How can a small helical protein grip a surface that mixes charges, polar loops and aromatic rings? Charged and polar groups need partners to repay the water they lose on binding, while rings need a close fit. The target here is a ricin B lectin domain-containing protein from Burkholderiaceae, and the binder is a 75-residue minibinder. All structures and binding outcomes below are computed rather than measured.

Target sequence: MAKIYYSADNSWLIGVTDRVQGNRLVLLPTSTDNLYTEWDFQPDGGITLHSDPTLAIDCGTVSAEQYLYLNTYKKNNASASQQWQFDPQSDDAQSGYIENVSNSQLVFDLQWRNVAKGTYIWTYTANASDAEIWSPVPVPQDSFKK

Starting binder: SEELVEAVERELEAIHAEIRVVRMAAKEARRAGDSERARALDAELAALSEEQDTLLFEDYGDLLDDPETRKRLLQ

This is the structural model for those sequences.
């Protein structure tokens, strides 16, 4: 599982305010409860909410200017609108784009570069602005249960 | 003025078009195992990103004081 930091200012994460279908992805402070800000990057390209893995990041339509939101996870490449991959800015970079697998020009974008709590994350064409650069950082899990 | 904002939009779109081309070339170079070419293209992308930011925040930063102009230019 990972937190998705805004690379230009690591005080901010991608998250949701409610763990329900249709809830839109927003920028949230790092103090936000982990239930709303931890993601699992699945082998099939799905990005699921760790606290509810039946919910995945979805753009609805594979086109620009679509709000990202939680939708029922469609496993096994069932929908291109839920298939994402990390594209580092350079070899071995920890920061980069989160792009759509079927159209690598469409990436996660902080709407209007507005660095504030509650700003929507949406799809936009890759333009190398800070608004499109994210750092997925693995979260240490409890390695032992007694 | 509207003429100035439209001129900035055109210059910005030209930078974005070049970014899209160079980014795809970098992805192709990485896929082909051409690490040296990929690094050169990644450096070119960084320079284009700085050119975009100079245009928006240094050369024409005063335009961003208007919220609607800001949305147009930072879209």
């Amino acid at each position: 599982m990972a937190k998705i930091y805004y690379s230009a200012d690591n005080s901010w994460l991608i998250g949701v305010t409610d763990r329900v279908q249709g809830n839109r992805l927003v920028l949230l402070p790092t103090s936000t409860d982990n239930l709303y800000t931890e993601w699992d990057f699945q082998p099939d390209g799905g990005i699921t909410l760790h606290s509810d893995p039946t919910l995945a990041i979805d753009c609805g339509t594979v086109s620009a200017e679509q709000y990202l939101y939680l939708n029922t996870y469609k496993k096994n490449n069932a929908s291109a609108s839920q298939q994402w991959q990390f594209d580092p800015q350079s070899d071995d970079a920890q920061s980069g784009y989160i792009e759509n697998v079927s159209n690598s020009q469409l990436v996660f974008d902080l709407q209007w570069r507005n660095v504030a709590k509650g700003t929507y994350i949406w799809t936009y064409t890759a333009n190398a602005s800070d608004a499109e650069i994210w750092s997925p950082v693995p979260v240490p899990q409890d390695s032992f249960k007694k | 003025s509207e003429e100035l904002v439209e001129a900035v939009e055109r210059e910005l779109e030209a930078i974005h078009a070049e970014i899209r081309v160079v980014r795809m070339a970098a992805k192709e170079a990485r896929r082909a195992g051409d690490s040296e070419r990929a690094r050169a293209l990644d450096a070119e992308l960084a320079a284009l990103s700085e050119e975009q930011d100079t245009l928006l925040f240094e050369d024409y930063g005063d335009l961003l004081d208007d919220p609607e102009t800001r949305k147009r230019l930072l879209q």

The site includes the target's acidic Asp87 and Glu99, aromatic Tyr97, Trp112 and Tyr124, basic Arg113, and a loop running through Asn127 and Ala128. Each variant is made from, and compared with, the template, meaning the best design so far.

Problem. Leu74, in the binder's tail, rests against the target's Trp112 and Arg113. With Leu74His, is the predicted complex more or less stable?

Solution. Less stable. Histidine touches the target's Trp112, Trp122 and Tyr124 but leaves Arg113, which also loses its hydrogen bond to binder Gln52. The new ring contacts apparently do not repay that loss.

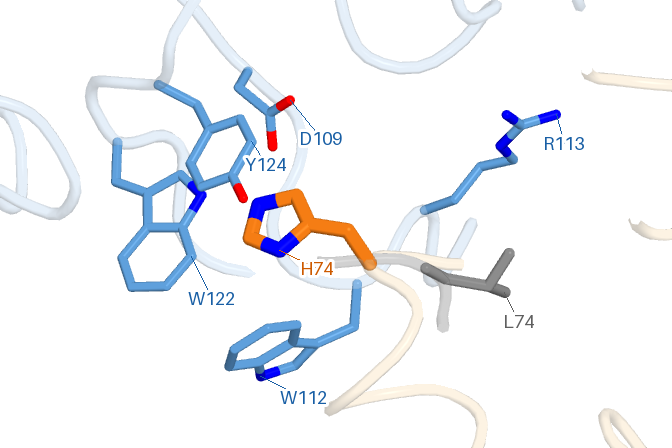
Leu74His near the target's Trp112, Arg113, Trp122 and Tyr124, with the old side chain gray, the new one orange and target residues blue. Here and below, any dashes link polar atoms that lie close in one sampled model; only those that persist from model to model count as bonds in the text.

Problem. Leu74Tyr places a larger ring at that same contact with Trp112 and Arg113. Is it predicted to be deleterious to binding?

Solution. Yes, deleterious. Tyrosine keeps both neighbors, but binder Asp53 loses its salt bridge to Arg113, and binder Ser49 its packing against the target's Ala128. Both rings tried here may unsettle the contacts around Arg113.

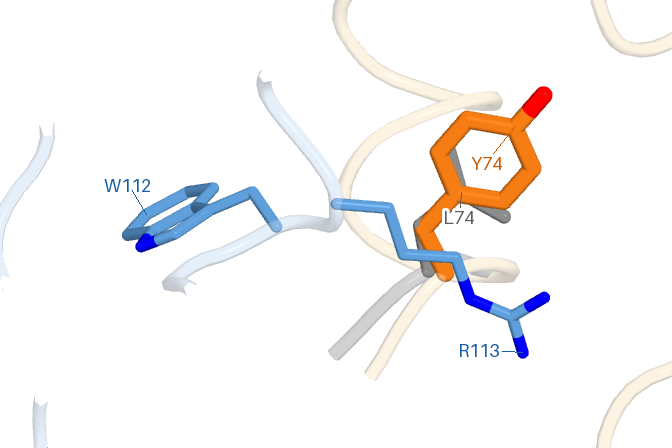
Leu74Tyr beside the target's Trp112 and Arg113.

Problem. Binder Arg23, on helix 1, forms salt bridges with the target's Asp87 and Glu99, lies against Tyr97 and Ala126, and hydrogen-bonds to the Ser104 backbone. Choose a label for the predicted effect of Arg23Lys: beneficial, detrimental or neutral.

Solution. Detrimental. Lysine preserves the salt bridges and packing but misses Ser104. Arginine's broad guanidinium group probably serves more partners at once than a single amine can.

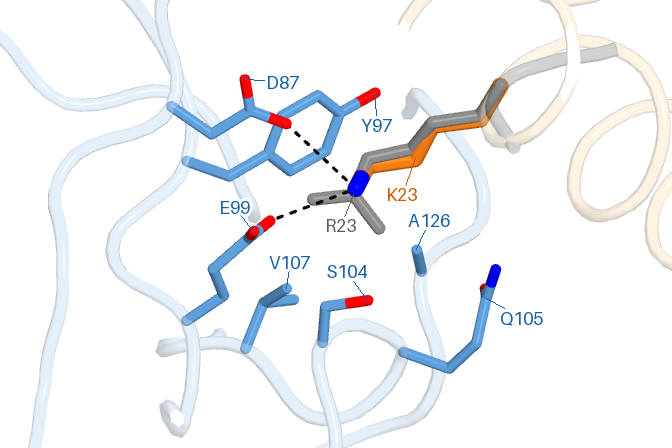
Arg23Lys among the target's Asp87, Tyr97, Glu99, Ser104 and Ala126.

Problem. Binder Arg70, on helix 3, only grazes the target's Trp112 and Arg113. Is the Arg70Thr variant predicted to bind more tightly than the template?

Solution. No; predicted binding is weaker. Threonine makes no lasting target contact. So small a loss explains little, though a beta-branched residue may suit the helix less well.

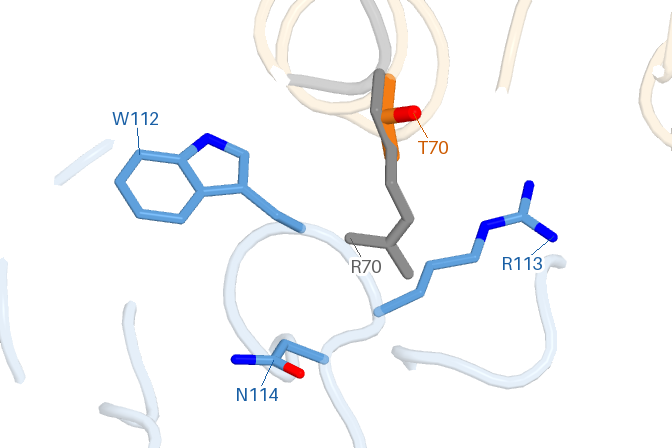
Arg70Thr near the target's Trp112 and Arg113.

Problem. Binder Ile19 sits against the target's Asn127 and Ala128, Arg39 has no regular partner on the target, and Phe57 brushes Arg113. What would you anticipate for binding from Ile19Arg/Arg39Lys/Phe57Leu?

Solution. A steep predicted decline, with no reliable placement of the binder. A long, charged residue at the close contact made by position 19 is a plausible cause, but the three edits cannot be separated.

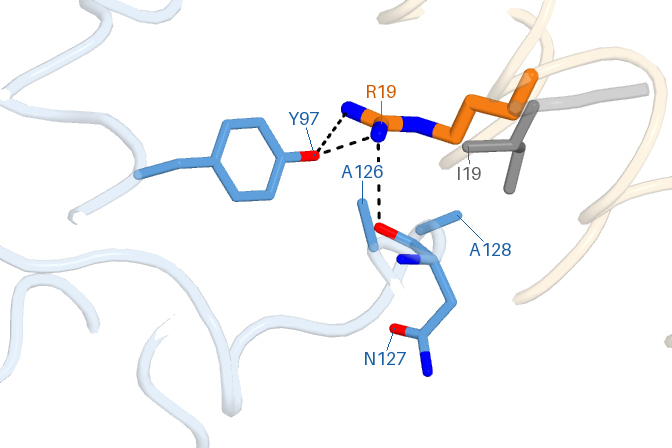
Ile19Arg near the target's Tyr97, Asn127 and Ala128.

Problem. Binder Lys27, one turn beyond Arg23, also forms salt bridges with the target's Asp87 and Glu99. Would Lys27Tyr make the modelled complex more or less stable?

Solution. Far less stable, and the binding arrangement becomes uncertain. Tyrosine can donate a hydrogen bond, but it lacks the positive charge that the two carboxylates probably need.

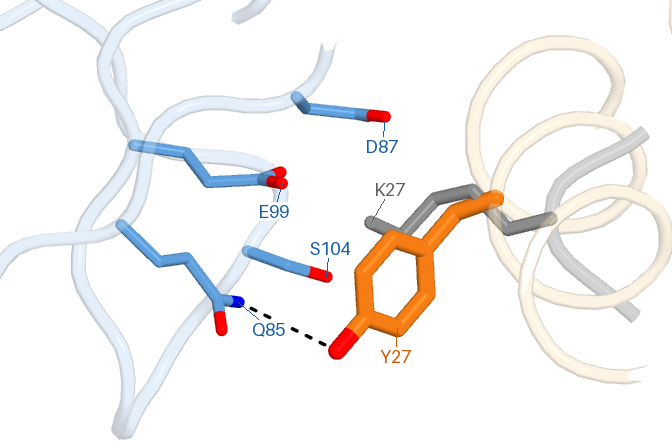
Lys27Tyr near the target's Asp87 and Glu99.

Problem. Binder Ile19 touches the target's Asn127 and Ala128, and binder Arg20 touches Gln105. The terminal Gln75 lies against the target's Trp112 and Tyr124, hydrogen-bonding to Glu65 and, through its own backbone, to Tyr124. Is Ile19Leu/Arg20Asn/Gln75Phe predicted to be deleterious?

Solution. Yes, severely; no dependable docking emerges. The edits reshape one contact, shorten another and remove a polar side chain from a third, so none can be blamed alone.

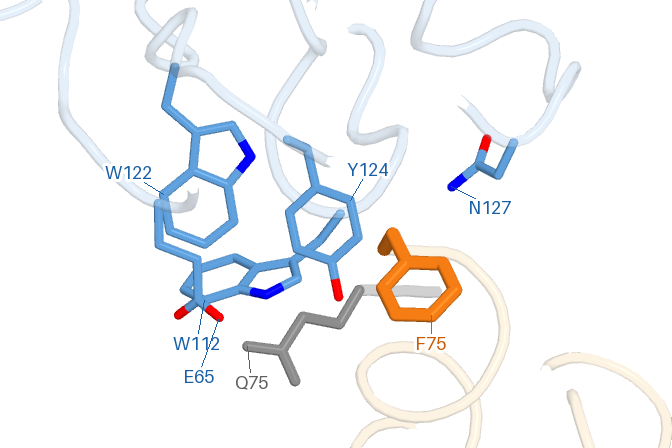
Gln75Phe near the target's Glu65, Trp112 and Tyr124.

Problem. Binder Ser35, on helix 2, just reaches the target's Asp91. Is Ser35Ala predicted to be beneficial, detrimental or neutral?

Solution. Neutral, and the template stays. Alanine has no persistent target contact, suggesting that the hydroxyl at this edge contributes little.

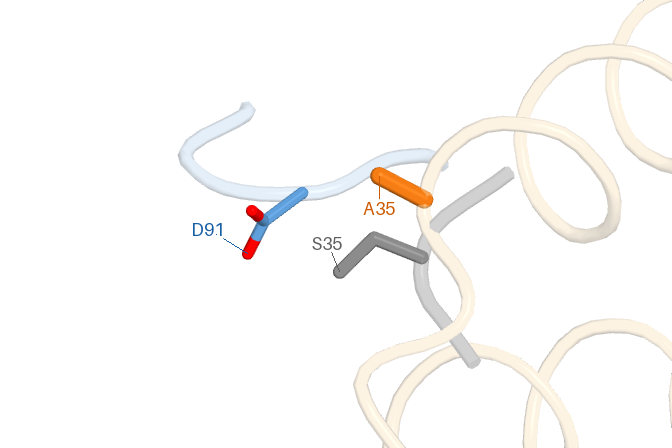
Ser35Ala near the target's Asp91.

Problem. Lys27Met replaces the binder lysine that pairs with Asp87 and Glu99 with a side chain of similar length. Is the variant predicted to bind more tightly than the template?

Solution. No; predicted binding is much weaker, and the binder's position is unresolved. Slender methionine fares poorly just as bulky tyrosine does, which points to the missing charge as the shared cause.

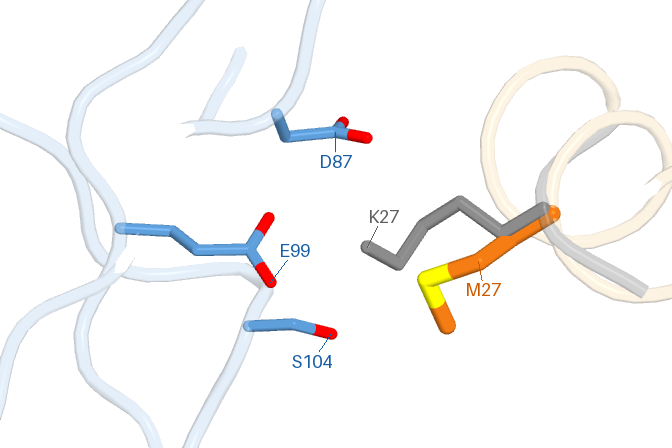
Lys27Met, laid onto the earlier design's pose, near the target's Asp87 and Glu99.

Problem. Binder Phe57, on helix 2, lightly touches the target's Arg113. What outcome for binding would you anticipate from Phe57Trp?

Solution. A predicted decline. Tryptophan finds no steady hold on the target. The binder's tail gains hydrogen bonds to Arg113, Tyr124 and Asn127, but helix 2 loses the Asp53 salt bridge and Ser49 packing. The altered ring may shift how that helix sits.

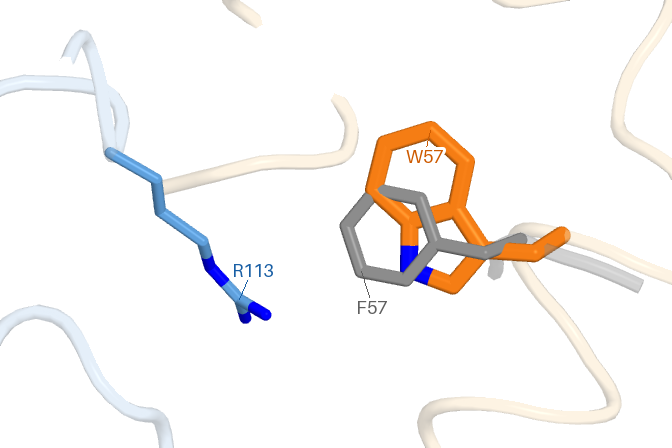
Phe57Trp near the target's Arg113.

Problem. Binder Met24 leans on the target's Gln105, Arg30 meets Asp91, and Phe57 skims Arg113. With Met24Gln/Arg30Ser/Phe57Tyr, is the predicted complex more or less stable?

Solution. Less stable. Gln24 and Tyr57 make only glancing contacts, and Ser30 makes none that lasts. Binder Asp42 gains a hydrogen bond to the target's Ser90, but the Asp53 salt bridge and Gln75's contact with Trp112 disappear. The cost may be spread over several edits.

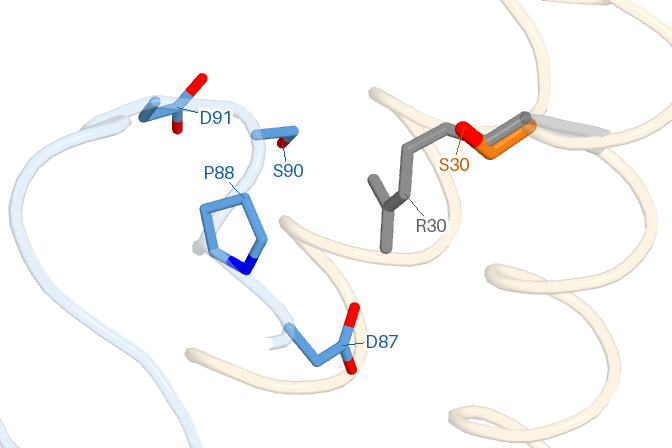
Arg30Ser near the target's Ser90 and Asp91.

Problem. Binder Leu45, on helix 2, has no consistent contact with the target. Is Leu45His predicted to be deleterious to binding?

Solution. No; it is advantageous, and this variant becomes the template. Histidine hydrogen-bonds to the target's Tyr97 and nestles against both Tyr97 and Ala128. A flat, polar ring seems well suited to a tyrosine, offering both packing and a partner for its hydroxyl. Gln75's bond to the target's Glu65 is lost, so it appears dispensable.

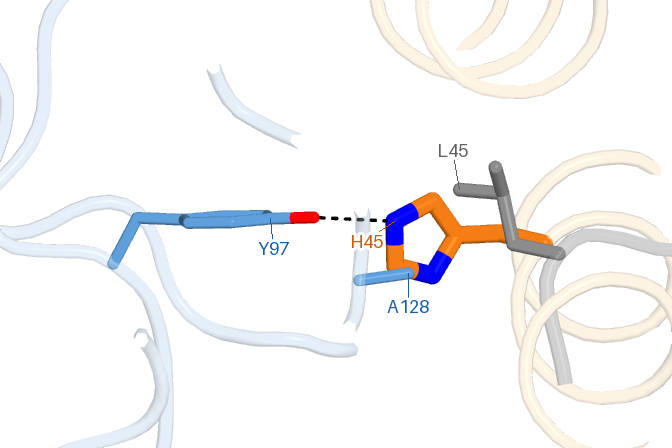
Leu45His beside the target's Tyr97 and Ala128.

Problem. Ile19Val removes one carbon from the binder residue lying against the target's Asn127 and Ala128. Label its predicted effect: beneficial, detrimental or neutral.

Solution. Beneficial, and Val19 joins His45 in the template. Valine keeps the same partners, so the contacts do not explain the gain. A smaller side chain may let the loop settle more comfortably against helix 1.

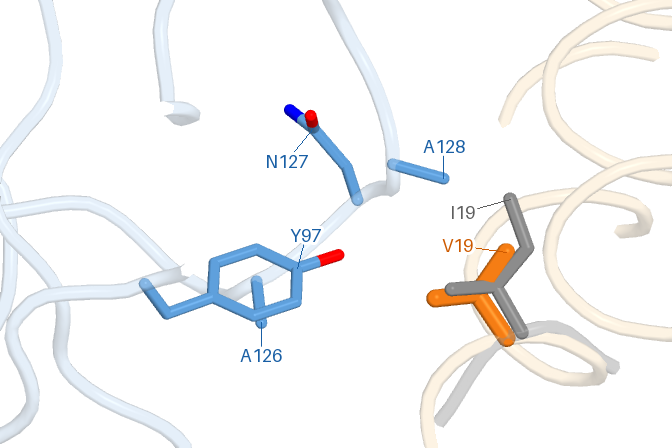
Ile19Val beside the target's Asn127 and Ala128.

Problem. In the current template, binder Phe57 rests against the target's Arg113. Is the Phe57Ile variant predicted to bind more tightly?

Solution. No; predicted binding is weaker. Isoleucine gives up the contact, as tryptophan does. Phenylalanine's particular shape may matter more here than being aromatic or hydrophobic.

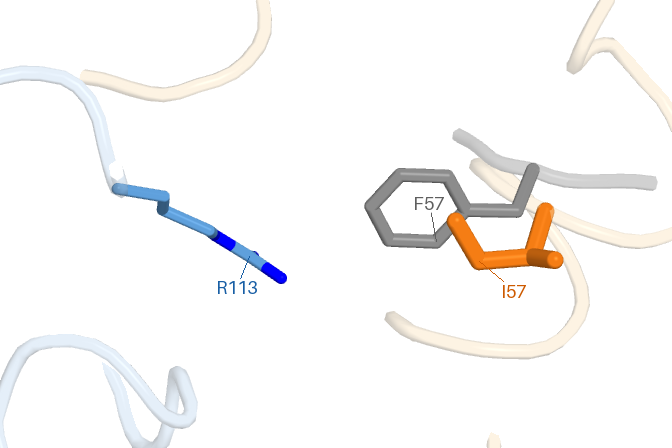
Phe57Ile near the target's Arg113.

Problem. Binder Gln75 now hydrogen-bonds to the target's Asp109 and touches Gln111 and Trp112. What would you anticipate for binding from Gln75His?

Solution. Essentially no predicted change, so the template keeps glutamine. Histidine lies against the target's Tyr124 and hydrogen-bonds to it, while its backbone bonds to that of Trp112. The chain end seems to trade one set of contacts for another of similar worth.

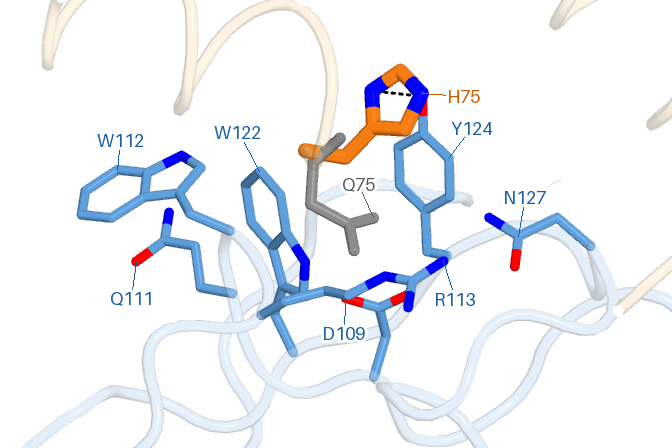
Gln75His among the target's Asp109, Gln111, Trp112 and Tyr124.

Problem. Binder Val19 contacts the target's Asn127 and Ala128. Would Val19Tyr make the modelled complex more or less stable?

Solution. Far less stable, even though tyrosine keeps both neighbors and adds packing and a hydrogen bond with the target's Tyr97. Binder His45 loses Ala128, Gln52 moves its hydrogen bond from the Asn127 backbone to that of Ala128, and Leu74 leaves Trp112. The large ring probably crowds the loop, consistent with valine's advantage over isoleucine.

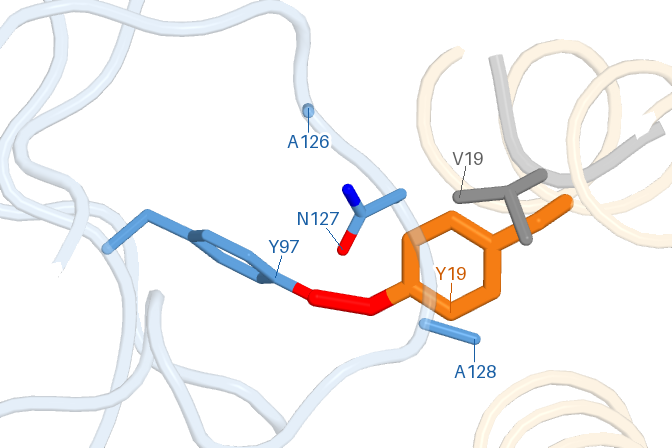
Val19Tyr among the target's Tyr97, Asn127 and Ala128.

Problem. Binder Arg23 engages the target's Asp87, Glu99, Tyr97, Ala126 and Ser104; Lys71 touches Trp112; and Gln75 meets Asp109, Gln111 and Trp112. Is Arg23Leu/Lys71Met/Gln75Arg predicted to be deleterious?

Solution. Yes, deleterious. Leu23 retains only Tyr97, Met71 stays against Trp112, and Arg75 moves to Tyr124. Losing both salt bridges and the Ser104 bond at position 23 is a likely cost, though this variant does not isolate it.

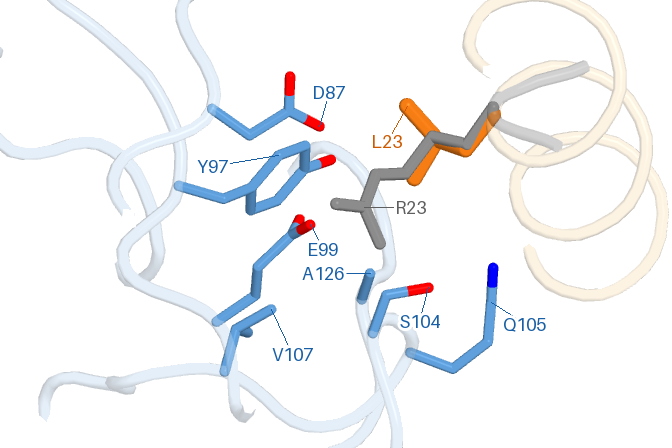
Arg23Leu among the target's Asp87, Tyr97, Glu99, Ser104 and Ala126.

Problem. Binder His16 touches the target's Asn127, Lys71 lies against Trp112, and Gln75 contacts Asp109, Gln111 and Trp112. Is His16Tyr/Lys71Arg/Gln75His predicted to be beneficial, detrimental or neutral?

Solution. Beneficial, and all three edits enter the template. Tyr16 and Arg71 keep their predecessors' partners. His75 rests on the target's Tyr124 and makes hydrogen bonds through its own backbone to Asn127 and Ser129, while Phe57 loses its packing against Arg113. Tyrosine offers a broader face, and arginine can stack on tryptophan. Since Gln75His alone is neutral, the gain probably needs at least one of the other edits, but neither can be credited individually.

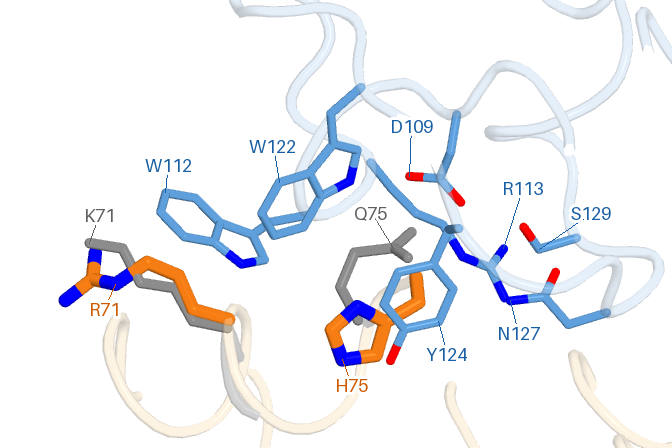
Gln75His and Lys71Arg near the target's Trp112, Tyr124, Asn127 and Ser129.

This last variant is the best overall. It carries His16Tyr/Ile19Val/Leu45His/Lys71Arg/Gln75His, has a confidently modelled interface, and is predicted to bind far better than the starting design.

Final binder: SEELVEAVERELEAIYAEVRVVRMAAKEARRAGDSERARALDAEHAALSEEQDTLLFEDYGDLLDDPETRRRLLH

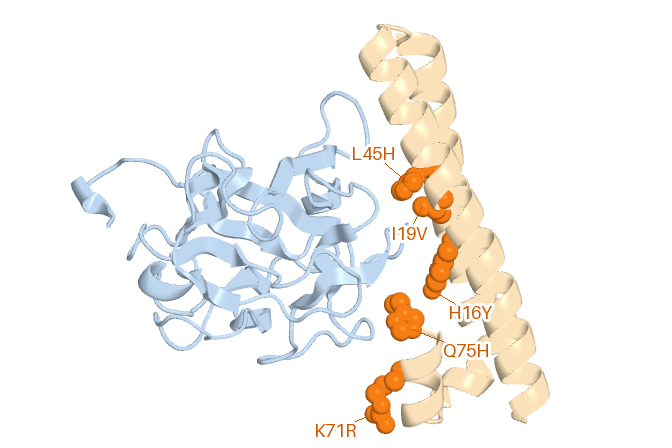
The final complex, with the target pale blue, the binder pale orange and the side chains that differ from the start shown as orange spheres.

For this target, the predictions favor two positive charges facing Asp87 and Glu99: arginine at binder position 23, which also reaches the Ser104 backbone, and lysine at 27. Around the target's Tyr97, Asn127 and Ala128, they favor a small hydrophobic valine at 19 and a hydrogen-bonding histidine at 45. Binder Ser49 and Gln52 hold that loop's backbone, while Gln52 and Asp53 partner the target's Arg113. Tyr16, Arg71 and His75 are favored as a set, lying against Asn127, Trp112 and Tyr124 respectively.

The predictions argue most strongly against removing the charge at 27 or adding a bulky ring at 19. They also disfavor rings in place of Leu74, threonine in place of Arg70, and the replacements tried for Phe57. Throughout, a new contact seems worth having only if the neighboring salt bridges and close packing survive.